An arginine standing on a helix gave this site its character: a long, flexible, positively charged side chain that could lie under greasy binder residues or pair with acidic ones. Around it, the target offered helical residues, a strand edge and a few loops. The target was a DUF2203 family protein from a Planctomycetota bacterium, and the binder was a nanobody, a single antibody domain that reaches its target mainly through three loops, CDR1 to CDR3. No assay was run; the structures and the effects on binding alike came from computation.

Target sequence: MDDLNTTSEVLDVATARQRLTEVRPVVETIMHLAREARATDAQRAEAVRLGDRALENQLNSGLADKRTELQERIRELNRLGAILKDPMNGLIDFYTWAGGDMAFLCWRHGEDTIEYWHGLEDGYPGRRPVAELGEPS
Starting nanobody sequence: QVQLAETGGGLVQPGGARTLSCAASESIDIILARGWYRQAPGKPRELVAEIMTGGGTIYGDSLKGRFTISRDNAANTVNLQMNNLAPEDTALYYCNAAVLEGGNSRRYWGQGTQVTVSS

Residues were counted sequentially along each chain, not by an antibody scheme. In the starting model, the binder's Ile28 and Ile30 in CDR1 lay against the target's Arg67, the arginine just described. CDR2 ran along the target's Thr6 and Ser8 and reached Tyr95, Met102 and Asn78. CDR3 placed Leu100 on Leu70 and Pro87, and Ser105 by Lys85. This was the first working design, and each step below tested one replacement on the working design of the moment.

The first step was Ile58Val, in CDR2. Ile58 packed on the target's Tyr95 and Met102, a greasy pair with one aromatic ring. The variant ranked higher and became the working design. Val58 kept both contacts, while Leu100 elsewhere lost its packing on Leu70. Perhaps the shorter side chain fitted the same patch with less crowding.

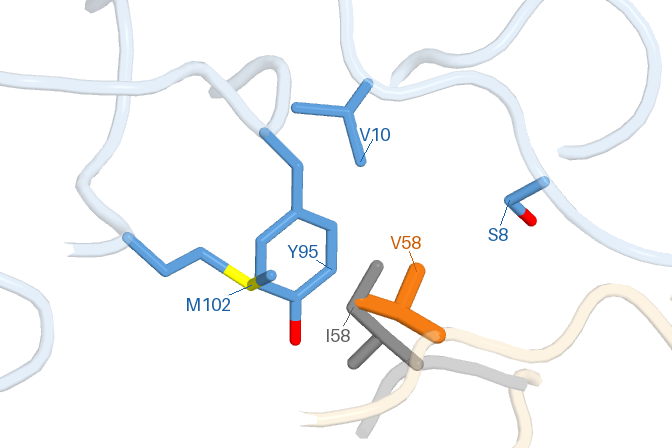
Close-up of Ile58Val with the target's Ser8, Val10, Tyr95 and Met102; the old side chain is gray, the new one orange and the target's residues blue. The close-ups each come from a single predicted structure, whose polar contacts are dashed; only those that persist from model to model count as bonds in the text.

Next came Ser105Thr, in CDR3. Ser105 rested against the target's Lys85, and threonine would keep the hydroxyl while adding a methyl group. Predicted affinity fell, so Ser105 stayed. Thr105 made a side-chain hydrogen bond to the backbone of Lys85, so the listed contacts did not explain the loss; the extra bulk may have been unwelcome.

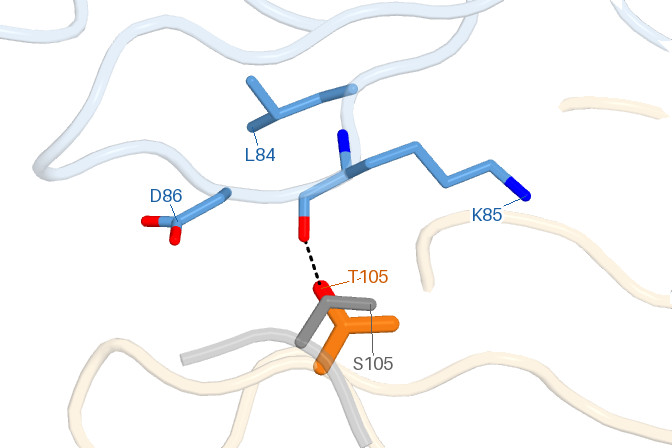
Close-up of Ser105Thr with the target's Leu84, Lys85 and Asp86.

The third step, Tyr59Trp, exchanged one aromatic residue for a larger one at the end of CDR2. Tyr59 made only slight contact with the target's Met102. The variant ranked far lower and was set aside. The model no longer settled on a reliable arrangement of the two proteins, so no new contacts could be read. The larger ring system may simply not have fitted.

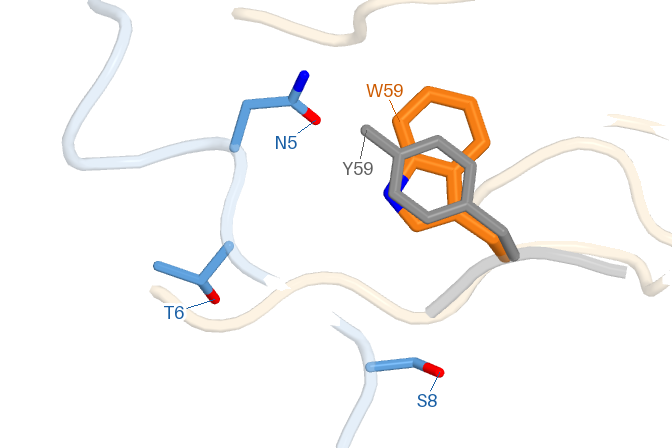
Close-up of Tyr59Trp with the target's Asn5, Thr6 and Ser8.

Gly55Phe followed, in the middle of CDR2. Gly55, with no side chain, just grazed the target's Asp3. Here the modelled interface deteriorated sharply, and the working design kept its glycine. With phenylalanine in place, the prediction gave no trustworthy binding arrangement. A likely reason is that a large ring had no room at a position previously filled by a single hydrogen.

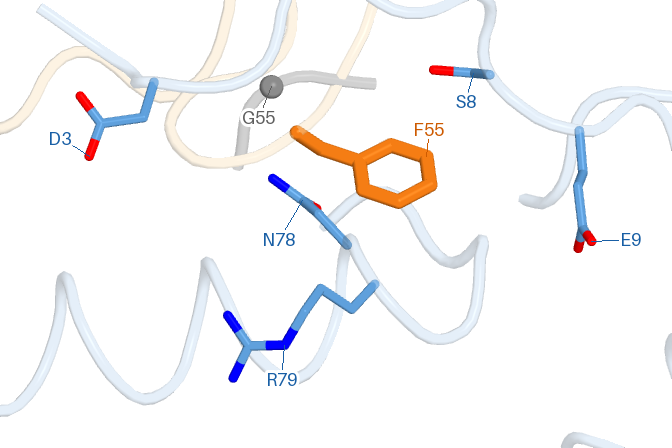
Close-up of Gly55Phe with the target's Asp3, Ser8, Glu9, Asn78 and Arg79.

Another CDR2 replacement was Thr57Tyr. The side chain of Thr57 hydrogen-bonded to the backbone of the target's Thr6, in a stretch where the two chains' backbones also met. The result was a large predicted loss, and Thr57 was retained. The complex could not be placed with confidence. Tyrosine also carries a hydroxyl, but at the end of a bulky ring, which probably could not take threonine's place.

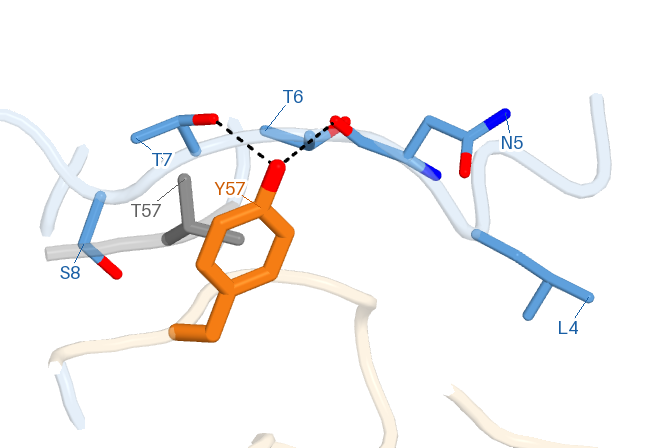
Close-up of Thr57Tyr with the target's Leu4, Asn5, Thr6, Thr7 and Ser8.

Ile28Glu brought a negative charge to CDR1. Ile28 sat beside the target's Arg67 and held it with a hydrogen bond from its own backbone. The variant ranked lower, and the isoleucine remained. Glu28 kept that backbone bond and added a salt bridge to Arg67, yet the salt bridge between the binder's Arg45 and the target's Glu121 disappeared. One possible reading is that the new charge pair did not repay the loss of a greasy side chain and of the other pair.

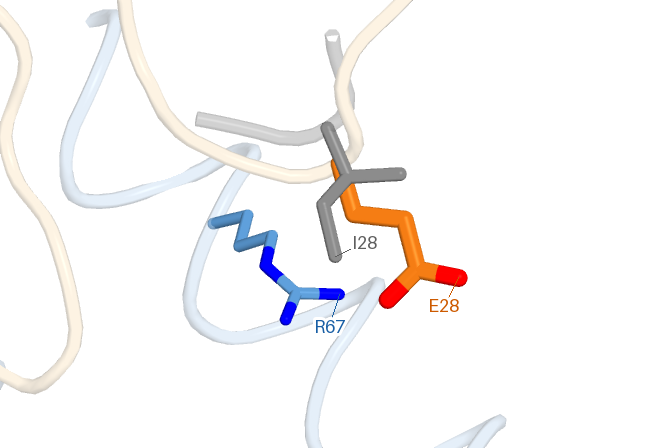
Close-up of Ile28Glu with the target's Arg67.

At the next step, Gly54Asn gave a CDR2 glycine a small polar side chain. Gly54 had offered only a hydrogen bond from its backbone to the target's Asn78. Predicted affinity rose, and Asn54 entered the working design. It kept the backbone bond and packed on Arg75 and Asn78. Nearby, Thr53 now packed on Ile74 and bonded to Asn78 through its backbone; Tyr37 packed on Glu121, while Ser105 lost its packing on Lys85. A compact polar side chain plausibly suited these polar neighbors.

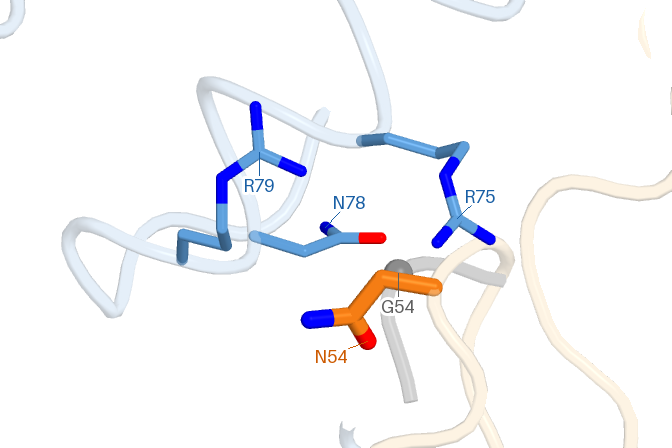
Close-up of Gly54Asn with the target's Arg75, Asn78 and Arg79.

Gly102Phe moved the work to CDR3. Gly102 made no more than marginal contact with the target's Arg38. The replacement brought a large predicted loss and was not kept. Phe102 still only brushed Arg38, and now Leu63. Meanwhile the Arg45–Glu121 salt bridge, Thr53's packing on Ile74 and Asn54's backbone bond to Asn78 all vanished. The big ring seemingly gained little and disturbed contacts elsewhere.

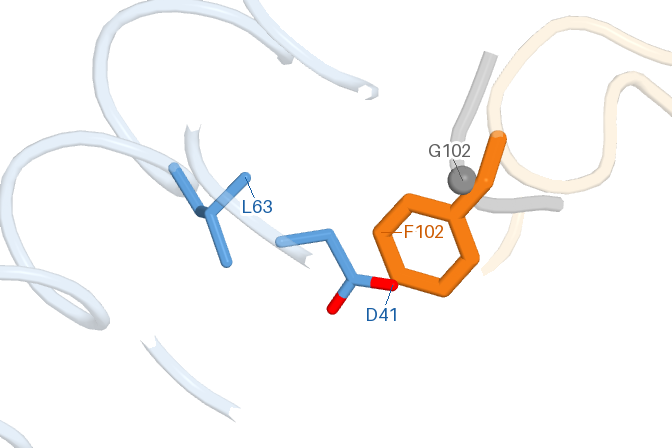
Close-up of Gly102Phe with the target's Asp41 and Leu63.

In CDR1, Asp29Thr removed a negative charge. Asp29 lay near the positively charged Arg67 of the target but hardly touched it. The ranking was essentially unchanged, and the working design stayed as it was. Thr29 held no lasting contact with the target, and two neighboring contacts went: Ile28's backbone bond to Arg67 and Val58's packing on Ser8. Since Asp29 had contributed so little contact, a near-neutral result was reasonable.

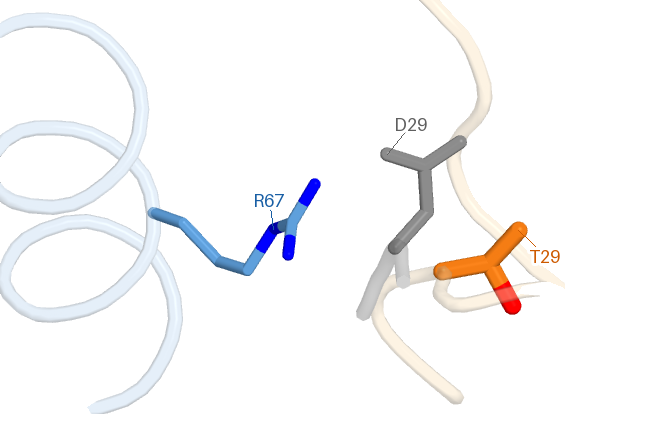
Close-up of Asp29Thr with the target's Arg67.

Gly56Leu tested a branched greasy side chain in CDR2. Gly56 ran close by the target's Thr6 and Ser8, with little real contact. The variant ranked far lower, and Gly56 stayed. No dependable placement of the complex emerged. Leucine's bulk, set against a polar stretch of the target, may have been what this tight spot could not absorb.

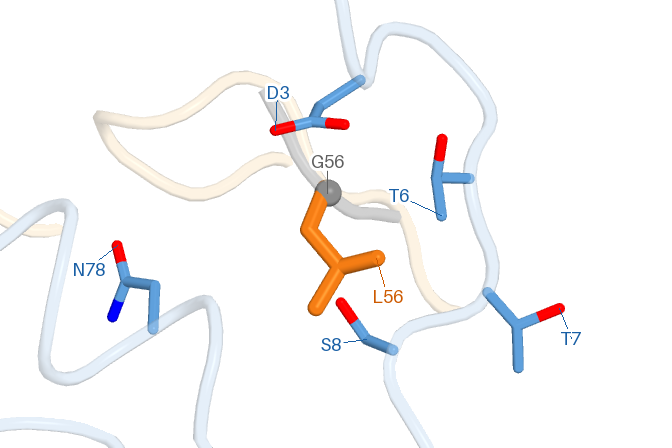
Close-up of Gly56Leu, with the variant laid onto the earlier design's pose, and the target's Asp3, Thr6, Thr7, Ser8 and Asn78.

Gly103Val went into CDR3, one residue along from Gly102. Gly103 skimmed the target's Ala34, Pro87 and Met88, a largely greasy surface. The modelled interface improved, and the valine was carried forward. Val103 packed on Ala34 and Met88. A modest hydrophobic side chain probably covered a surface that glycine had left bare.

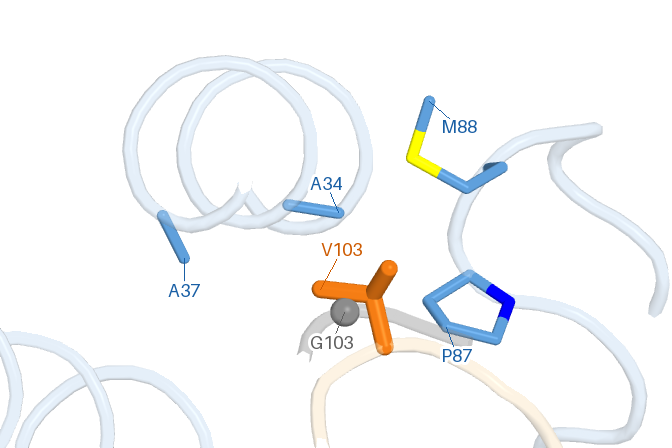
Close-up of Gly103Val with the target's Ala34, Ala37, Pro87 and Met88.

Thr53Ala trimmed a CDR2 side chain. Thr53 packed on the target's Ile74 and bonded to Asn78 through its backbone. There was a predicted gain, and Ala53 joined the working design. The backbone bond survived, the packing on Ile74 did not, and the binder's Asp29 now formed a salt bridge with Arg67. That new charge pair may have helped, though the contacts alone could not prove it.

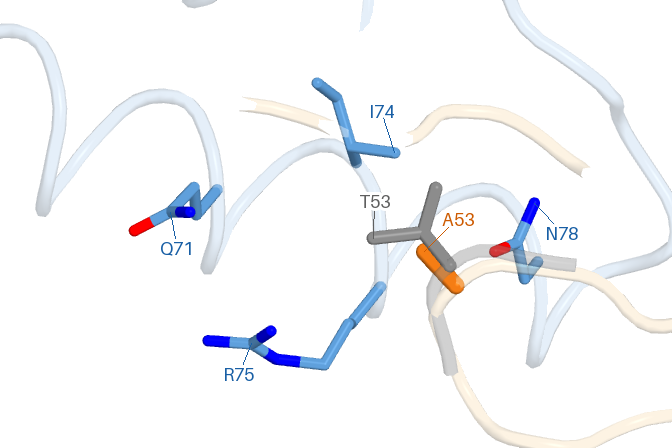
Close-up of Thr53Ala with the target's Gln71, Ile74, Arg75 and Asn78.

The same position was then changed by Ala53Trp. Ala53 touched the target through its backbone bond to Asn78. Predicted affinity fell steeply, and the alanine was kept. The model offered no arrangement worth trusting. Taken with the previous step, this suggested that space was short here.

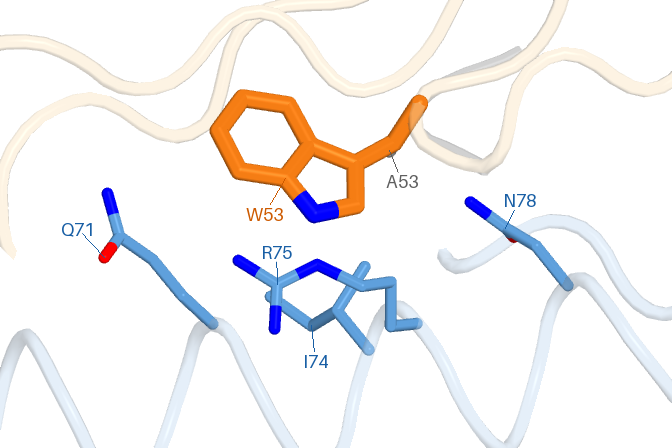
Close-up of Ala53Trp with the target's Gln71, Ile74, Arg75 and Asn78.

Gly102Trp returned to the CDR3 glycine, which by now had no steady contact with the target. The variant ranked lower, and Gly102 stayed. Trp102 did find a partner, packing on Asp41, but a large, mostly greasy ring system against a charged residue was probably a poor match.

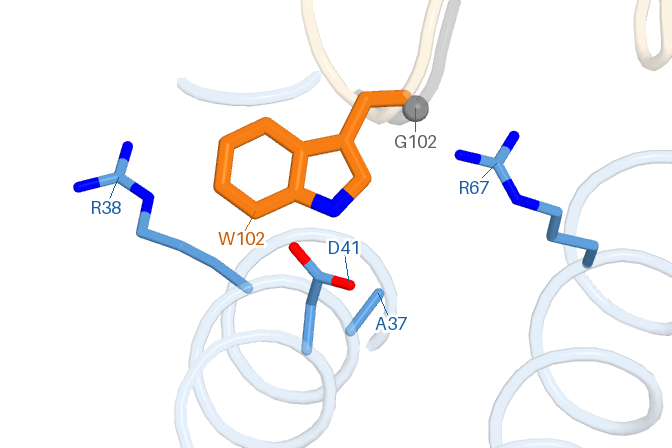
Close-up of Gly102Trp with the target's Ala37, Arg38, Asp41 and Arg67.

Glu50Gln, in CDR2, removed a charge while nearly preserving shape. Glu50 hydrogen-bonded to the target's Tyr95. The variant ranked about level, so the working design did not change. Gln50 made the same hydrogen bond, which suggested that the negative charge itself mattered little.

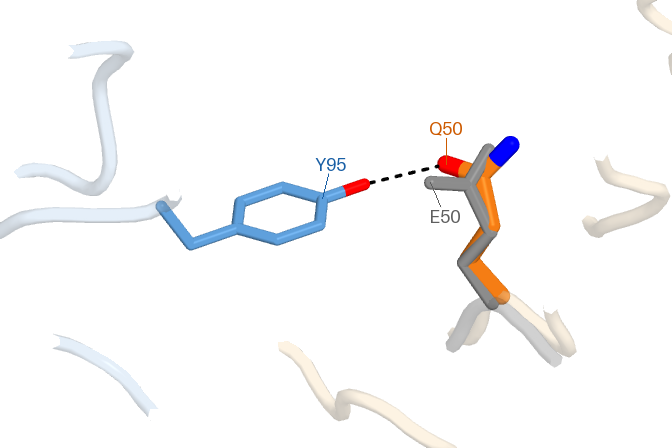
Close-up of Glu50Gln with the target's Tyr95.

The best design overall therefore carried four replacements, Ile58Val, Gly54Asn, Gly103Val and Thr53Ala, and it ranked far higher than the start, with a confidently modelled interface.

Final nanobody sequence: QVQLAETGGGLVQPGGARTLSCAASESIDIILARGWYRQAPGKPRELVAEIMANGGTVYGDSLKGRFTISRDNAANTVNLQMNNLAPEDTALYYCNAAVLEGVNSRRYWGQGTQVTVSS

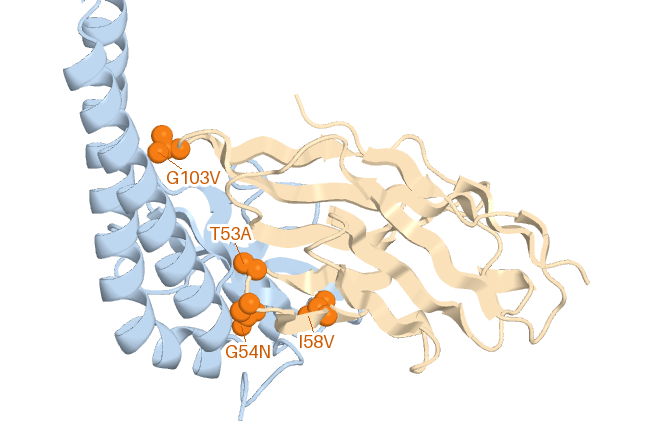
The whole final complex, with the target in pale blue, the binder in pale orange and the side chains that differ from the start as orange spheres.

What did this target want from a binder? The predictions favored close-fitting side chains of modest size. At 58, valine did better than isoleucine against Tyr95 and Met102. At 54, asparagine did better than glycine beside Arg75 and Asn78. At 103, valine did better than glycine over Ala34 and Met88. At 53, alanine beat threonine and tryptophan failed badly, so small was best among those tried.

Bulk was the main thing to avoid. Gly55 and Gly56 each did far better than the one large residue tested there, and Gly102 outranked both phenylalanine and tryptophan. Thr57 and Tyr59 were best left alone, as was Ser105, where even one added methyl group was predicted to cost something.

Charge needed more care. Arg67 accepted a salt bridge from Asp29 in the final model, yet threonine at 29 had ranked level in an earlier background, and glutamate at 28 ranked lower than isoleucine despite pairing with the same arginine. A matching charge was therefore no guarantee of a gain. At 50, a side chain able to hydrogen-bond to Tyr95 sufficed, charged or not.

Other contacts were never tested by replacement: Ile30 on Arg67, Leu70 and Gln71; Leu32 on Ile74 and Leu84; Met52 on Asn78 and Ile83; Leu47 on Leu120; Leu100 on Pro87; Asp61 on Trp97; and Arg45 paired with Glu121. The model supported keeping them, but did not show how much each was worth. Arg107, close to the like-charged Lys85, remained an open question.